# Designing a nanobody against a Lachnospiraceae DUF3788 family protein

Target, a DUF3788 family protein from Lachnospiraceae: MAKSIYLEKAMLSDELTLAVEVSGYKQQWDEIIRYLAETYVDFSQEWKYYGKAWGWTLMLKSKSKTLCYITPAQEYFQVSVIFNDKGRALAAAYDLPETVLQAVEASKSNPKNIPYDFDIRTNTDTDIAKRLIEIRSKT

Starting nanobody, numbered sequentially along its chain: QVQLQESGGGLVQAGGSLRLSCAASGSVSGISAMGWYRQAPGKQREFVAISLGGQLLYAGSVKGRFTISRDNAKNTVYLQMNSLEPEDTAVYYCNVYKAGTHYWGQGTQVTVSA

Computed backbone of the complex, before any changes:
């Protein structure tokens, strides 16, 4: 699980939205949200608080299925995806960077429900994240 | 309601410095964010810097040159602007966010000459 820079429980959802609006990564953040909203049925988003250790994270769903979590940091954000064995196998068929494929495979050693965390700093990272989320959605 | 008074604008040569201040008065309890936006002639108002959620956030164009600070006892936010460039020329607006509402100052002119 990625650690948010927004650790205070008292923050309101519109304050978290404002923080993203003024961030240097708003473009990439909005692109992922737009893509998910256009691609998946019954798309929803909800800010979740995971205590002072991990802070605020945006949960993104299609119907009842969690597609990913998006966690704000200072100068980037993380997309977090939970893979099962089917998802890890499917990832090998995607044209993903080798470092990403190795990290997805290595996640099989994590306790169940521990996500793979992927940093978004560039538009290329956004494209990779869309592929990771697609794999999750199919599995 | 929240009233905002900006000060510290003016004319400065490129490479120079200015310090803006904005004092909030009126119903000041519960202010969650204080910051600065700017609007250059013919352009849309743009974000500059904000103190929000225990964090200091900056627009990329000013990072490393501008420093925001906040004195909660005085309900005052400051913007230290160093290494000013002609592209920083704009009206600078103080902004306060409280209870879902943005409050805006009247603006202070900053002009950076070549």
């Amino acid at each position: 699980m990625a650690k948010s820079i927004y650790l205070e429980k008292a923050m309101l959802s519109d304050e978290l939205t404002l923080a993203v609006e003024v961030s240097g990564y708003k473009q990439q953040w909005d692109e992922i949200i737009r893509y998910l909203a256009e691609t998946y049925v019954d798309f929803s988003q909800e800010w979740k608080y995971y205590g002072k250790a991990w802070g605020w994270t945006l949960m993104l769903k299609s119907k009842s299925k969690t597609l990913c979590y998006i966690t704000p940091a200072q100068e980037y954000f993380q997309v977090s995806v939970i893979f099962n064995d089917k998802g890890r196998a499917l990832a090998a068929a995607y044209d993903l960077p080798e470092t990403v494929l190795q990290a997805v495979e290595a996640s099989k050693s994590n306790p169940k429900n521990i996500p793979y965390d992927f940093d978004i700093r560039t538009n290329t990272d956004t494209d990779i994240a869309k592929r990771l989320i697609e794999i999750r959605s199919k599995t | 309601q929240v009233q905002l008074q900006e000060s510290g604008g003016g004319l400065v040569q490129a490479g120079g410095s200015l310090r803006l201040s904005c004092a909030a008065s009126g119903s000041v309890s519960g202010i969650s964010a204080m910051g600065w936006y700017r609007q250059a002639p013919g352009k849309q108002r743009e974000f500059v810097a904000i103190s929000l959620g225990g964090q200091l956030l900056y627009a990329g164009s000013v990072k490393g040159r501008f420093t925001i600070s906040r004195d909660n006892a005085k309900n005052t936010v400051y913007l230290q602007m160093n290494s000013l460039e002609p592209e920083d020329t704009a009206v600078y607006y103080c902004n306060v966010y409280k209870a879902g509402t943005h409050y805006w100052g009247q603006g202070t002119q900053v002009t950076v000459s070549a």

All structures and binding changes here are computational predictions, unconfirmed by measurement.

## Mutant 1

Does changing the nanobody's Leu52 to Ile cost affinity for the target?

Result: Yes, predicted affinity falls. In CDR2, Leu52 rests against the target's helical Leu18 and Ala19. The Ile mutant cannot be placed reliably, perhaps because branching nearer the backbone spoils the fit. The starting sequence remains the working design, the best so far and the basis for the next mutant.

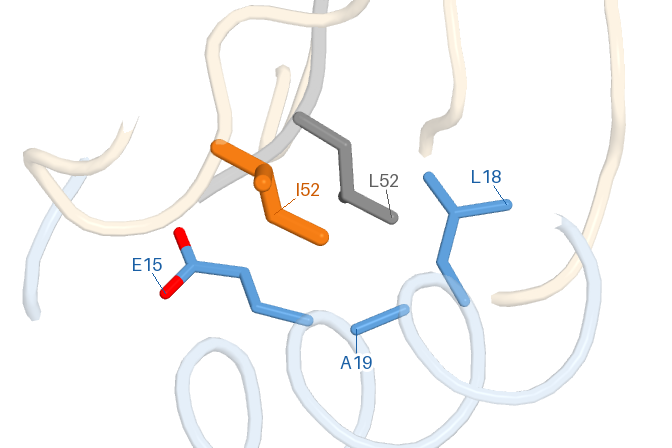
Leu52 to Ile near target Glu15, Leu18 and Ala19, with the old side chain gray, the new one orange and target residues blue. Throughout, dashed lines are the polar contacts of just the one model drawn; the text follows the consensus of the predictions, so the two can differ.

## Mutant 2

Does Leu52 to Tyr undermine what the working design already does well?

Result: Yes, it severely undermines predicted binding. No dependable pose emerges. An aromatic ring may be too bulky for the space beside the target's Leu18 and Ala19, and Leu52 stays.

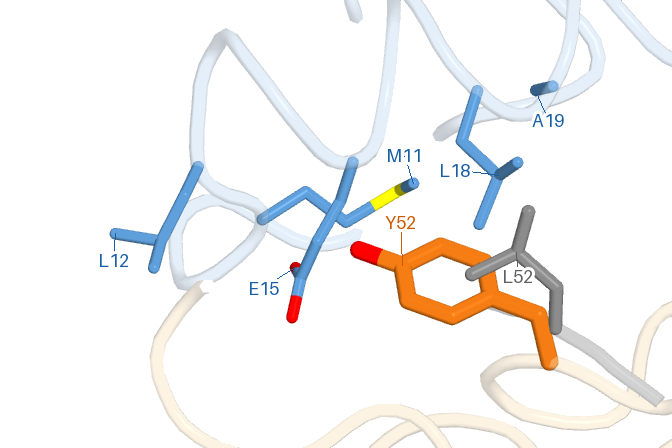
Leu52 to Tyr, overlaid on the earlier pose near target Glu15, Leu18 and Ala19.

## Mutant 3

Leu52 to Arg, Tyr97 to Phe and Gly100 to Asn: keep or toss?

Result: Toss; predicted binding worsens greatly. In the working design's CDR3, Tyr97 lies against the target's Asp14, Glu15 and Leu18, while Gly100 grazes Asp14. The mutant's pose is uncertain. Putting a charge at the greasy position 52 is suspect, but the three effects cannot be separated.

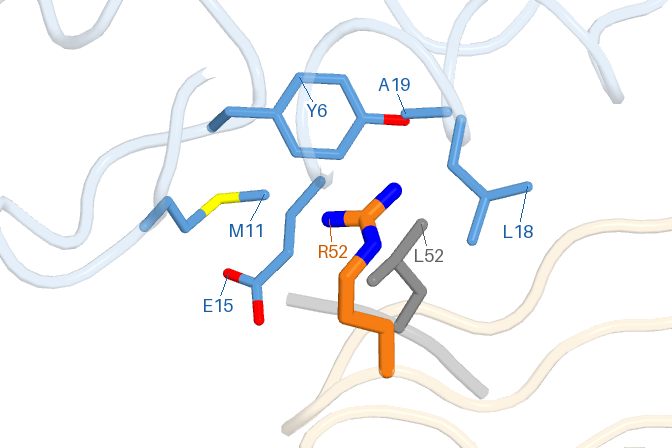
Leu52 to Arg, overlaid on the earlier pose near target Glu15, Leu18 and Ala19.

## Mutant 4

Does the Ser32 to Arg mutant lose affinity?

Result: No, it gains a great deal of predicted affinity. Ser32, in CDR1, touches and hydrogen-bonds to the target's Glu15. Arg forms a salt bridge with that residue and also reaches the backbone of Ala10 with a hydrogen bond. Length and positive charge appear well suited to this acidic region. Arg32 enters the working design.

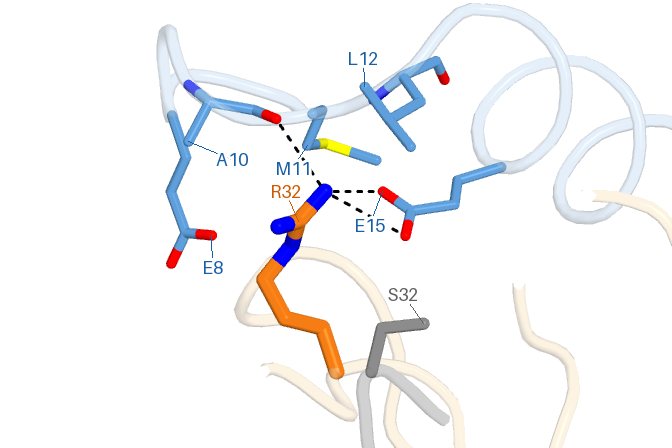
Ser32 to Arg with target Glu8, Ala10 and Glu15.

## Mutant 5

Does Gly53 to Ser weaken the working design's hold?

Result: Yes, the modelled hold is much weaker. Gly53, in CDR2, only skims the target's Ile5, Tyr6, Glu8 and Met11. Ser presses against Met11, and the nanobody's Arg32 adds packing on Glu15, but its Gln55 loses a hydrogen bond to the Ile5 backbone. Even a small side chain may disturb this loop, so Gly53 stays.

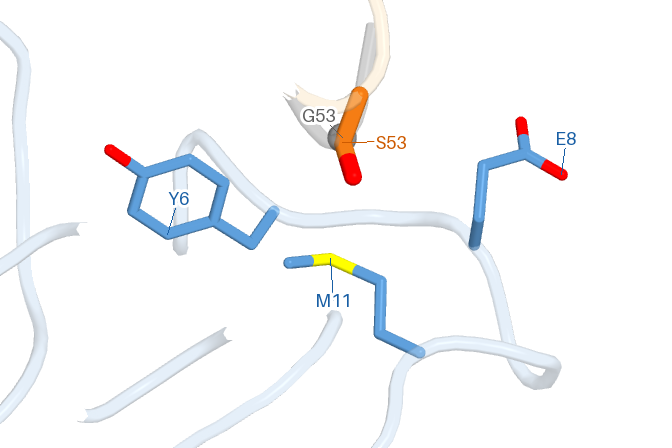
Gly53 to Ser beside target Tyr6, Glu8 and Met11.

## Mutant 6

Arg32 to Leu: keep or toss, as far as binding goes?

Result: Toss; computed binding is far poorer, with no trustworthy pose. Leu's side chain can supply neither the salt bridge to the target's Glu15 nor the hydrogen bond to Ala10, which probably explains the drop.

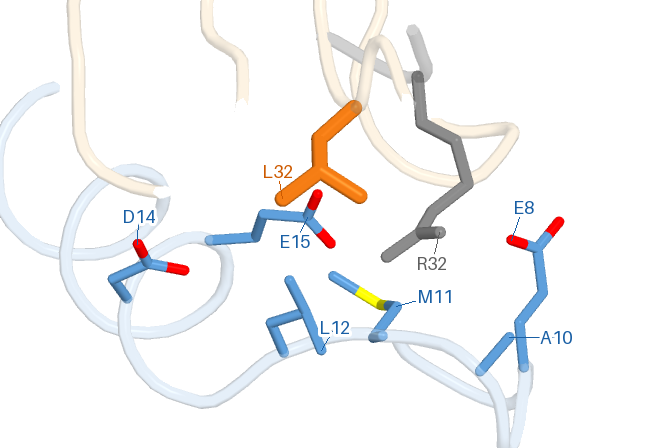
Arg32 to Leu, overlaid on the earlier pose near target Ala10 and Glu15.

## Mutant 7

Does Tyr97 to Trp reduce affinity?

Result: Yes, predicted affinity drops sharply. Trp covers the same target residues as Tyr (Asp14, Glu15 and Leu18), and the nanobody's Arg32 gains packing on Leu12 and Glu15. In CDR2, however, Gln55 loses its packing on the target's Ile5, and Leu56 loses a backbone hydrogen bond to Gln74. The larger ring may shift the whole nanobody. Tyr97 is retained.

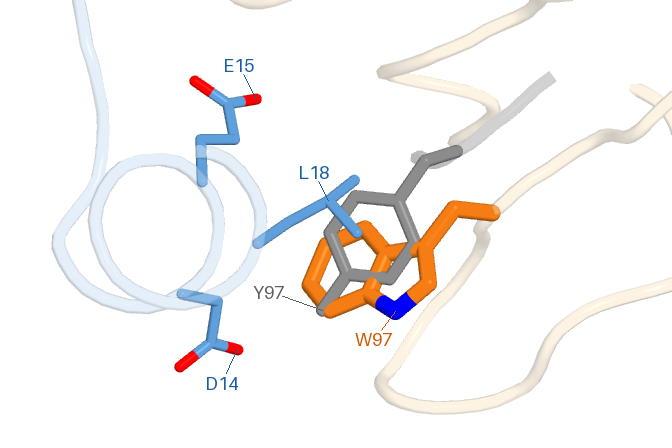
Tyr97 to Trp against target Asp14, Glu15 and Leu18.

## Mutant 8

Do Arg32 to Asn, Gln55 to Arg and Leu57 to Ile together undermine the working design?

Result: Yes, predicted binding suffers badly, and the set is dropped. Asn32 hydrogen-bonds to the target's Glu15 but gives up the salt bridge and the bond to Ala10. Arg55 still touches Tyr6 but loses Gln's contacts with Ile5. In CDR2, Ile57 settles on Val22, which Leu only brushed, and Ile50 gains contact with Leu18. The added packing seemingly cannot repay the lost polar bonds, though no single substitution can be blamed.

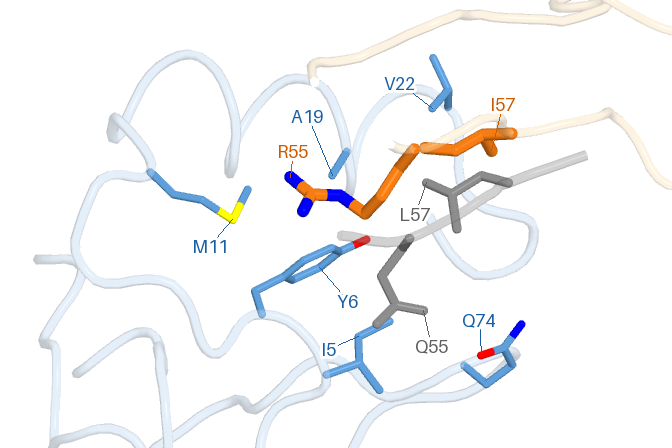
Gln55 to Arg and Leu57 to Ile near target Ile5, Tyr6 and Val22.

## Mutant 9

Is Leu52 to Lys one to keep or toss?

Result: Toss; modelled binding deteriorates steeply, and the pose is unresolved. Although the target's acidic Glu15 is nearby, a charged tip is probably a poor replacement for leucine's nonpolar contact with Leu18 and Ala19.

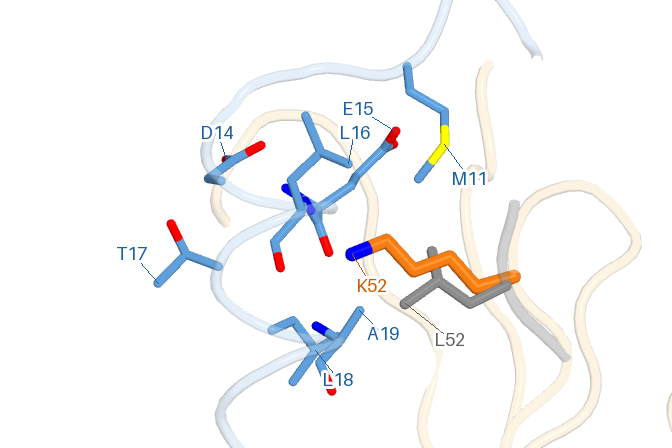
Leu52 to Lys, overlaid on the earlier pose near target Glu15, Leu18 and Ala19.

## Mutant 10

Does the Tyr97 to Phe mutant give up affinity?

Result: No, predicted affinity rises. Phe keeps the ring against the target's Asp14, Glu15 and Leu18, while the nanobody's Arg32 adds packing on Glu15. The hydroxyl appears dispensable, and removing it may allow a closer fit. Phe97 joins the working design, which suggests that mutant 3 suffered from its other substitutions.

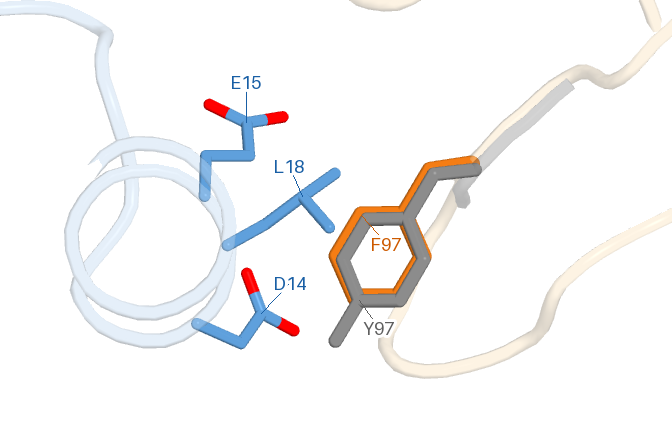
Tyr97 to Phe against target Asp14, Glu15 and Leu18.

## Mutant 11

Does Gly53 to Pro set the working design back?

Result: Yes, computed binding declines. Pro meets the target's Glu15, and Arg32 picks up Leu12. However, the nanobody's Leu52 comes away from Leu18, and Gln55 loses both its packing and its hydrogen bond with Ile5. Ser53 also cost that bond, suggesting that the loop needs glycine's small size or flexibility. Gly53 remains.

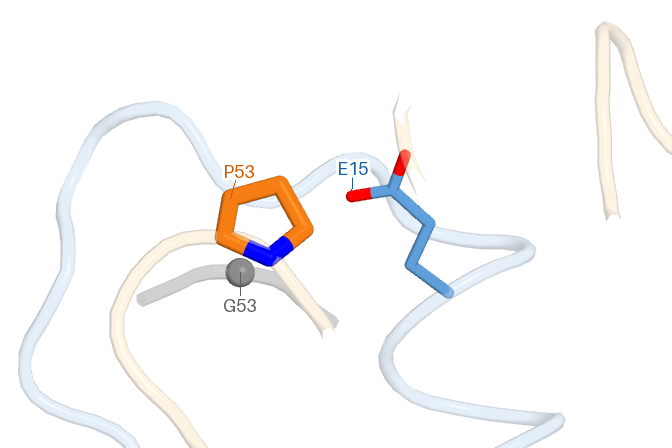
Gly53 to Pro near target Glu15, with the old nanobody overlaid on the new pose.

## Mutant 12

Ile50 to His, Gly54 to Ser and Leu57 to Val, all in CDR2: keep or toss?

Result: Toss; predicted binding worsens. Ile50 brushes the target's Leu18 and Val22, whereas His brushes only Leu18. Ser54 turns a glancing contact with Glu8 into a backbone hydrogen bond, and Val57 rests on Val22 in place of Ala19. The nanobody's His102, in CDR3, also loses its packing on Leu18. Poorer coverage of the helix may outweigh the new bond, but the individual effects are unknown.

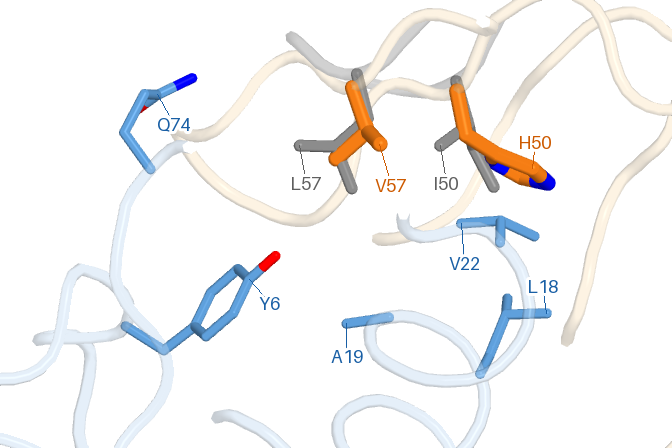
Leu57 to Val and Ile50 to His near target Leu18, Ala19 and Val22.

## Mutant 13

Is affinity lost when Phe97 changes to Lys?

Result: Yes, the predicted loss is large. Phe lies against the target's Asp14, Glu15 and Leu18, while Lys only grazes Asp14 and Leu18. It forms no salt bridge despite the nearby acids, and the nanobody's Leu52 gaining contact with Glu15 does not compensate. This site seems to need a ring's flat surface more than a charge, so Phe97 stays.

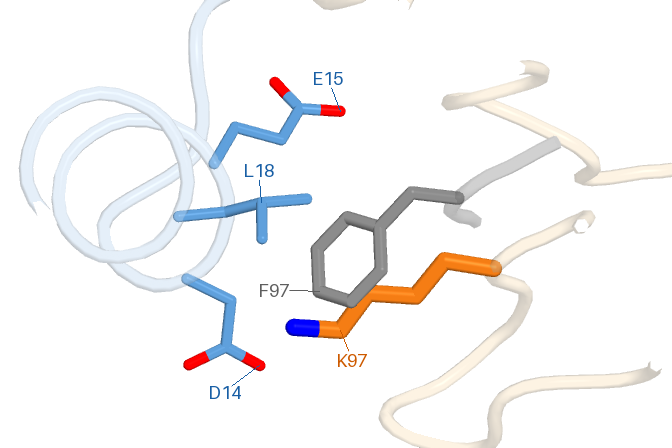
Phe97 to Lys beside target Asp14, Glu15 and Leu18.

## Mutant 14

Do Ile50 to Leu, Gly54 to Pro and Gln55 to Tyr undermine the working design's strengths?

Result: No, they build on them, and predicted binding improves. Leu50 packs against the target's Leu18 and Pro54 against Glu8, where each predecessor made only slight contact. Tyr55 gives up Gln's hold on Ile5 but spreads across Tyr6, Glu8 and Met11, hydrogen-bonding to the backbone of Leu7 and Glu8.

The nanobody's Leu52 shifts from Leu18 to Met11 and Glu15, its Leu56 loses the bond to Gln74, and its Phe97 leaves Glu15. A broader grip on the target's N-terminal loop plausibly outweighs these losses. All three substitutions are carried forward and share the credit.

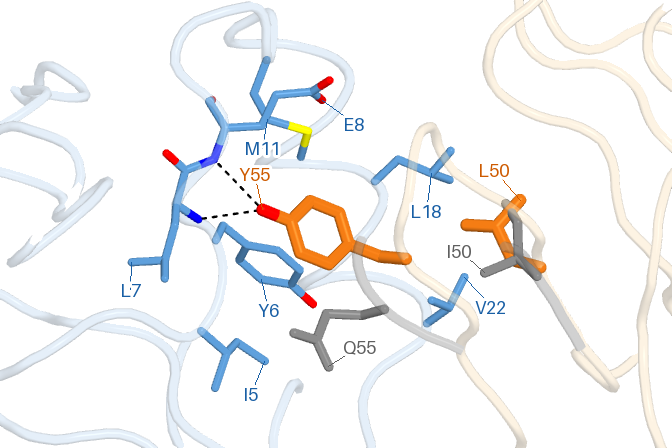
Gln55 to Tyr and Ile50 to Leu with target Tyr6, Leu7, Glu8, Met11 and Leu18.

## Mutant 15

Tyr55 to Arg: keep or toss for binding?

Result: Toss; expected binding weakens. Arg touches the target's Ile5 and Tyr6 but loses the packing on Glu8 and Met11, along with the hydrogen bonds to the Leu7 and Glu8 backbone. This single substitution suggests that Tyr55 matters in its own right, probably by combining a ring with a hydroxyl.

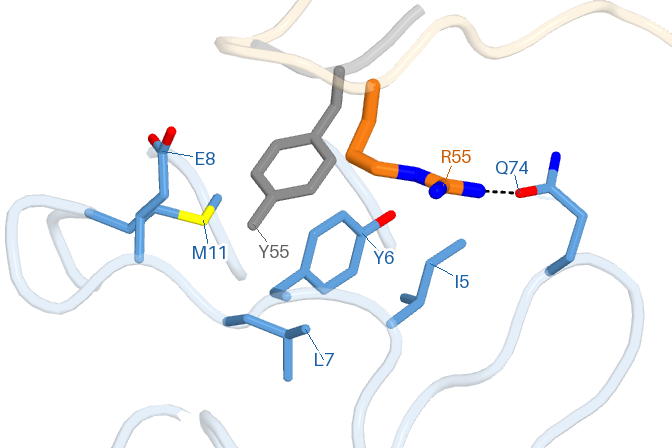
Tyr55 to Arg near target Ile5, Tyr6, Leu7, Glu8 and Met11.

## Mutant 16

With CDR2 remodelled, does Leu52 to Lys cost affinity?

Result: Yes, predicted affinity falls a long way, and no convincing pose is found. Leu52 now sits against the target's Met11 and Glu15, yet Lys fares poorly here too. Nonpolar fit appears to count for more than a possible charge pair, and Leu52 is kept.

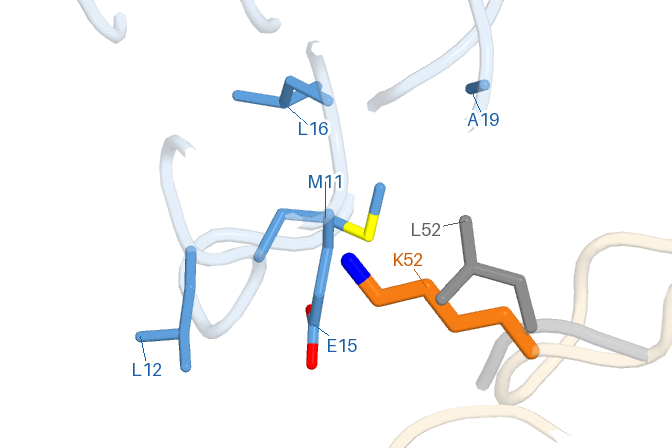
Leu52 to Lys, overlaid on the earlier pose near target Met11, Glu15 and Ala19.

## Mutant 17

Do Leu50 to Asp, Pro54 to Gly and Tyr55 to Leu erode what the working design does well?

Result: Yes, modelled binding erodes heavily, and the mutant cannot be positioned with confidence. Asp would put a charge beside the target's hydrophobic Leu18, Gly removes the ring that meets Glu8, and Leu lacks a hydroxyl for bonding to the target's backbone. Any of these could contribute, and none is adopted.

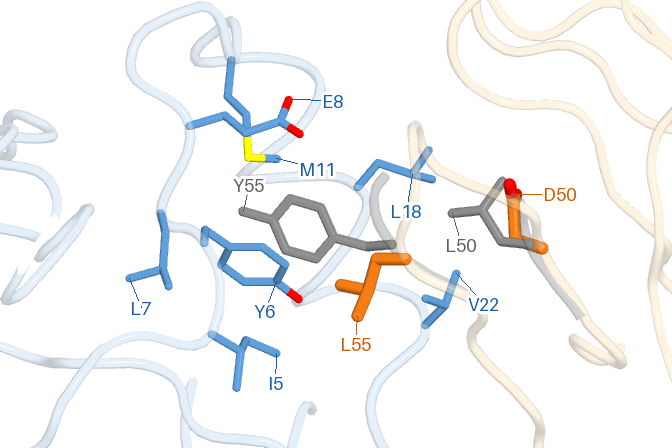
Tyr55 to Leu and Leu50 to Asp, shown with target Tyr6, Glu8, Met11 and Leu18.

## Mutant 18

Arg32 to Met: keep or toss?

Result: Toss; predicted binding is much worse. In the working design, Arg32 forms salt bridges with both Glu8 and Glu15 of the target. Met keeps the packing on Glu15 but makes neither bridge. The nanobody's Leu52 also loses Met11, and its Gly100 loses a backbone hydrogen bond to Asp14. A long side chain without charge appears insufficient.

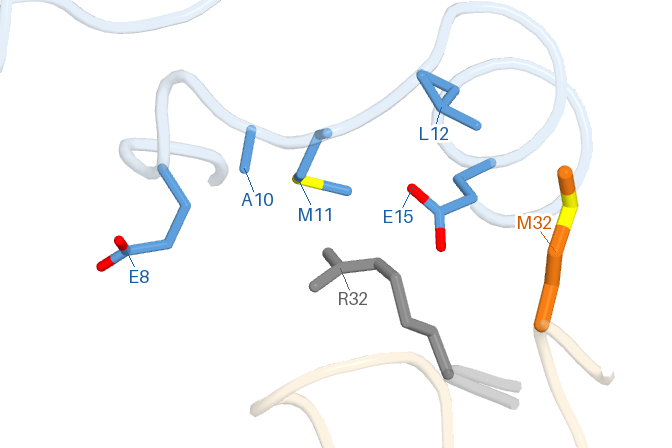
Arg32 to Met near target Glu8 and Glu15.

## The final design and what the target favors

The best design overall is mutant 14, which carries Ser32 to Arg, Ile50 to Leu, Gly54 to Pro, Gln55 to Tyr and Tyr97 to Phe. Its interface is modelled with confidence, and it is predicted to bind far better than the starting nanobody.

Final sequence: QVQLQESGGGLVQAGGSLRLSCAASGSVSGIRAMGWYRQAPGKQREFVALSLGPYLLYAGSVKGRFTISRDNAKNTVYLQMNSLEPEDTAVYYCNVFKAGTHYWGQGTQVTVSA

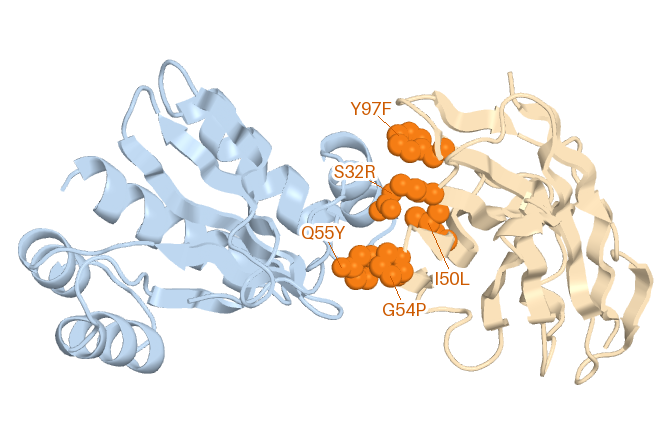
The whole final complex, with the target pale blue, the nanobody pale orange and side chains that differ from the start as orange spheres.

The predictions favor a long, positive side chain at nanobody position 32, where Arg pairs with the target's Glu8 and Glu15. Along the target's helix they favor nonpolar contacts: Phe97 on Asp14 and Leu18, Leu50 on Leu18, Leu57 on Ala19 and framework Phe47 on Val22. Leu52 meets Glu15 and the neighboring Met11, and it outperforms every replacement tried.

At the target's N-terminal loop, the predictions favor the nanobody's Tyr55 for both packing and hydrogen bonds to the backbone, alongside Pro54 and an unchanged Gly53. Framework Lys63 adds a salt bridge to the target's Glu75, and Gly100 bonds to Asp14, although neither is tested alone.

The changes to avoid, by these predictions, are removing the charge at 32, altering leucine's shape at 52, adding a side chain at 53 and enlarging the ring at 97. Nearby acids do not make positive charge useful everywhere: Lys at 52 or 97 and Arg at 55 all weaken computed binding.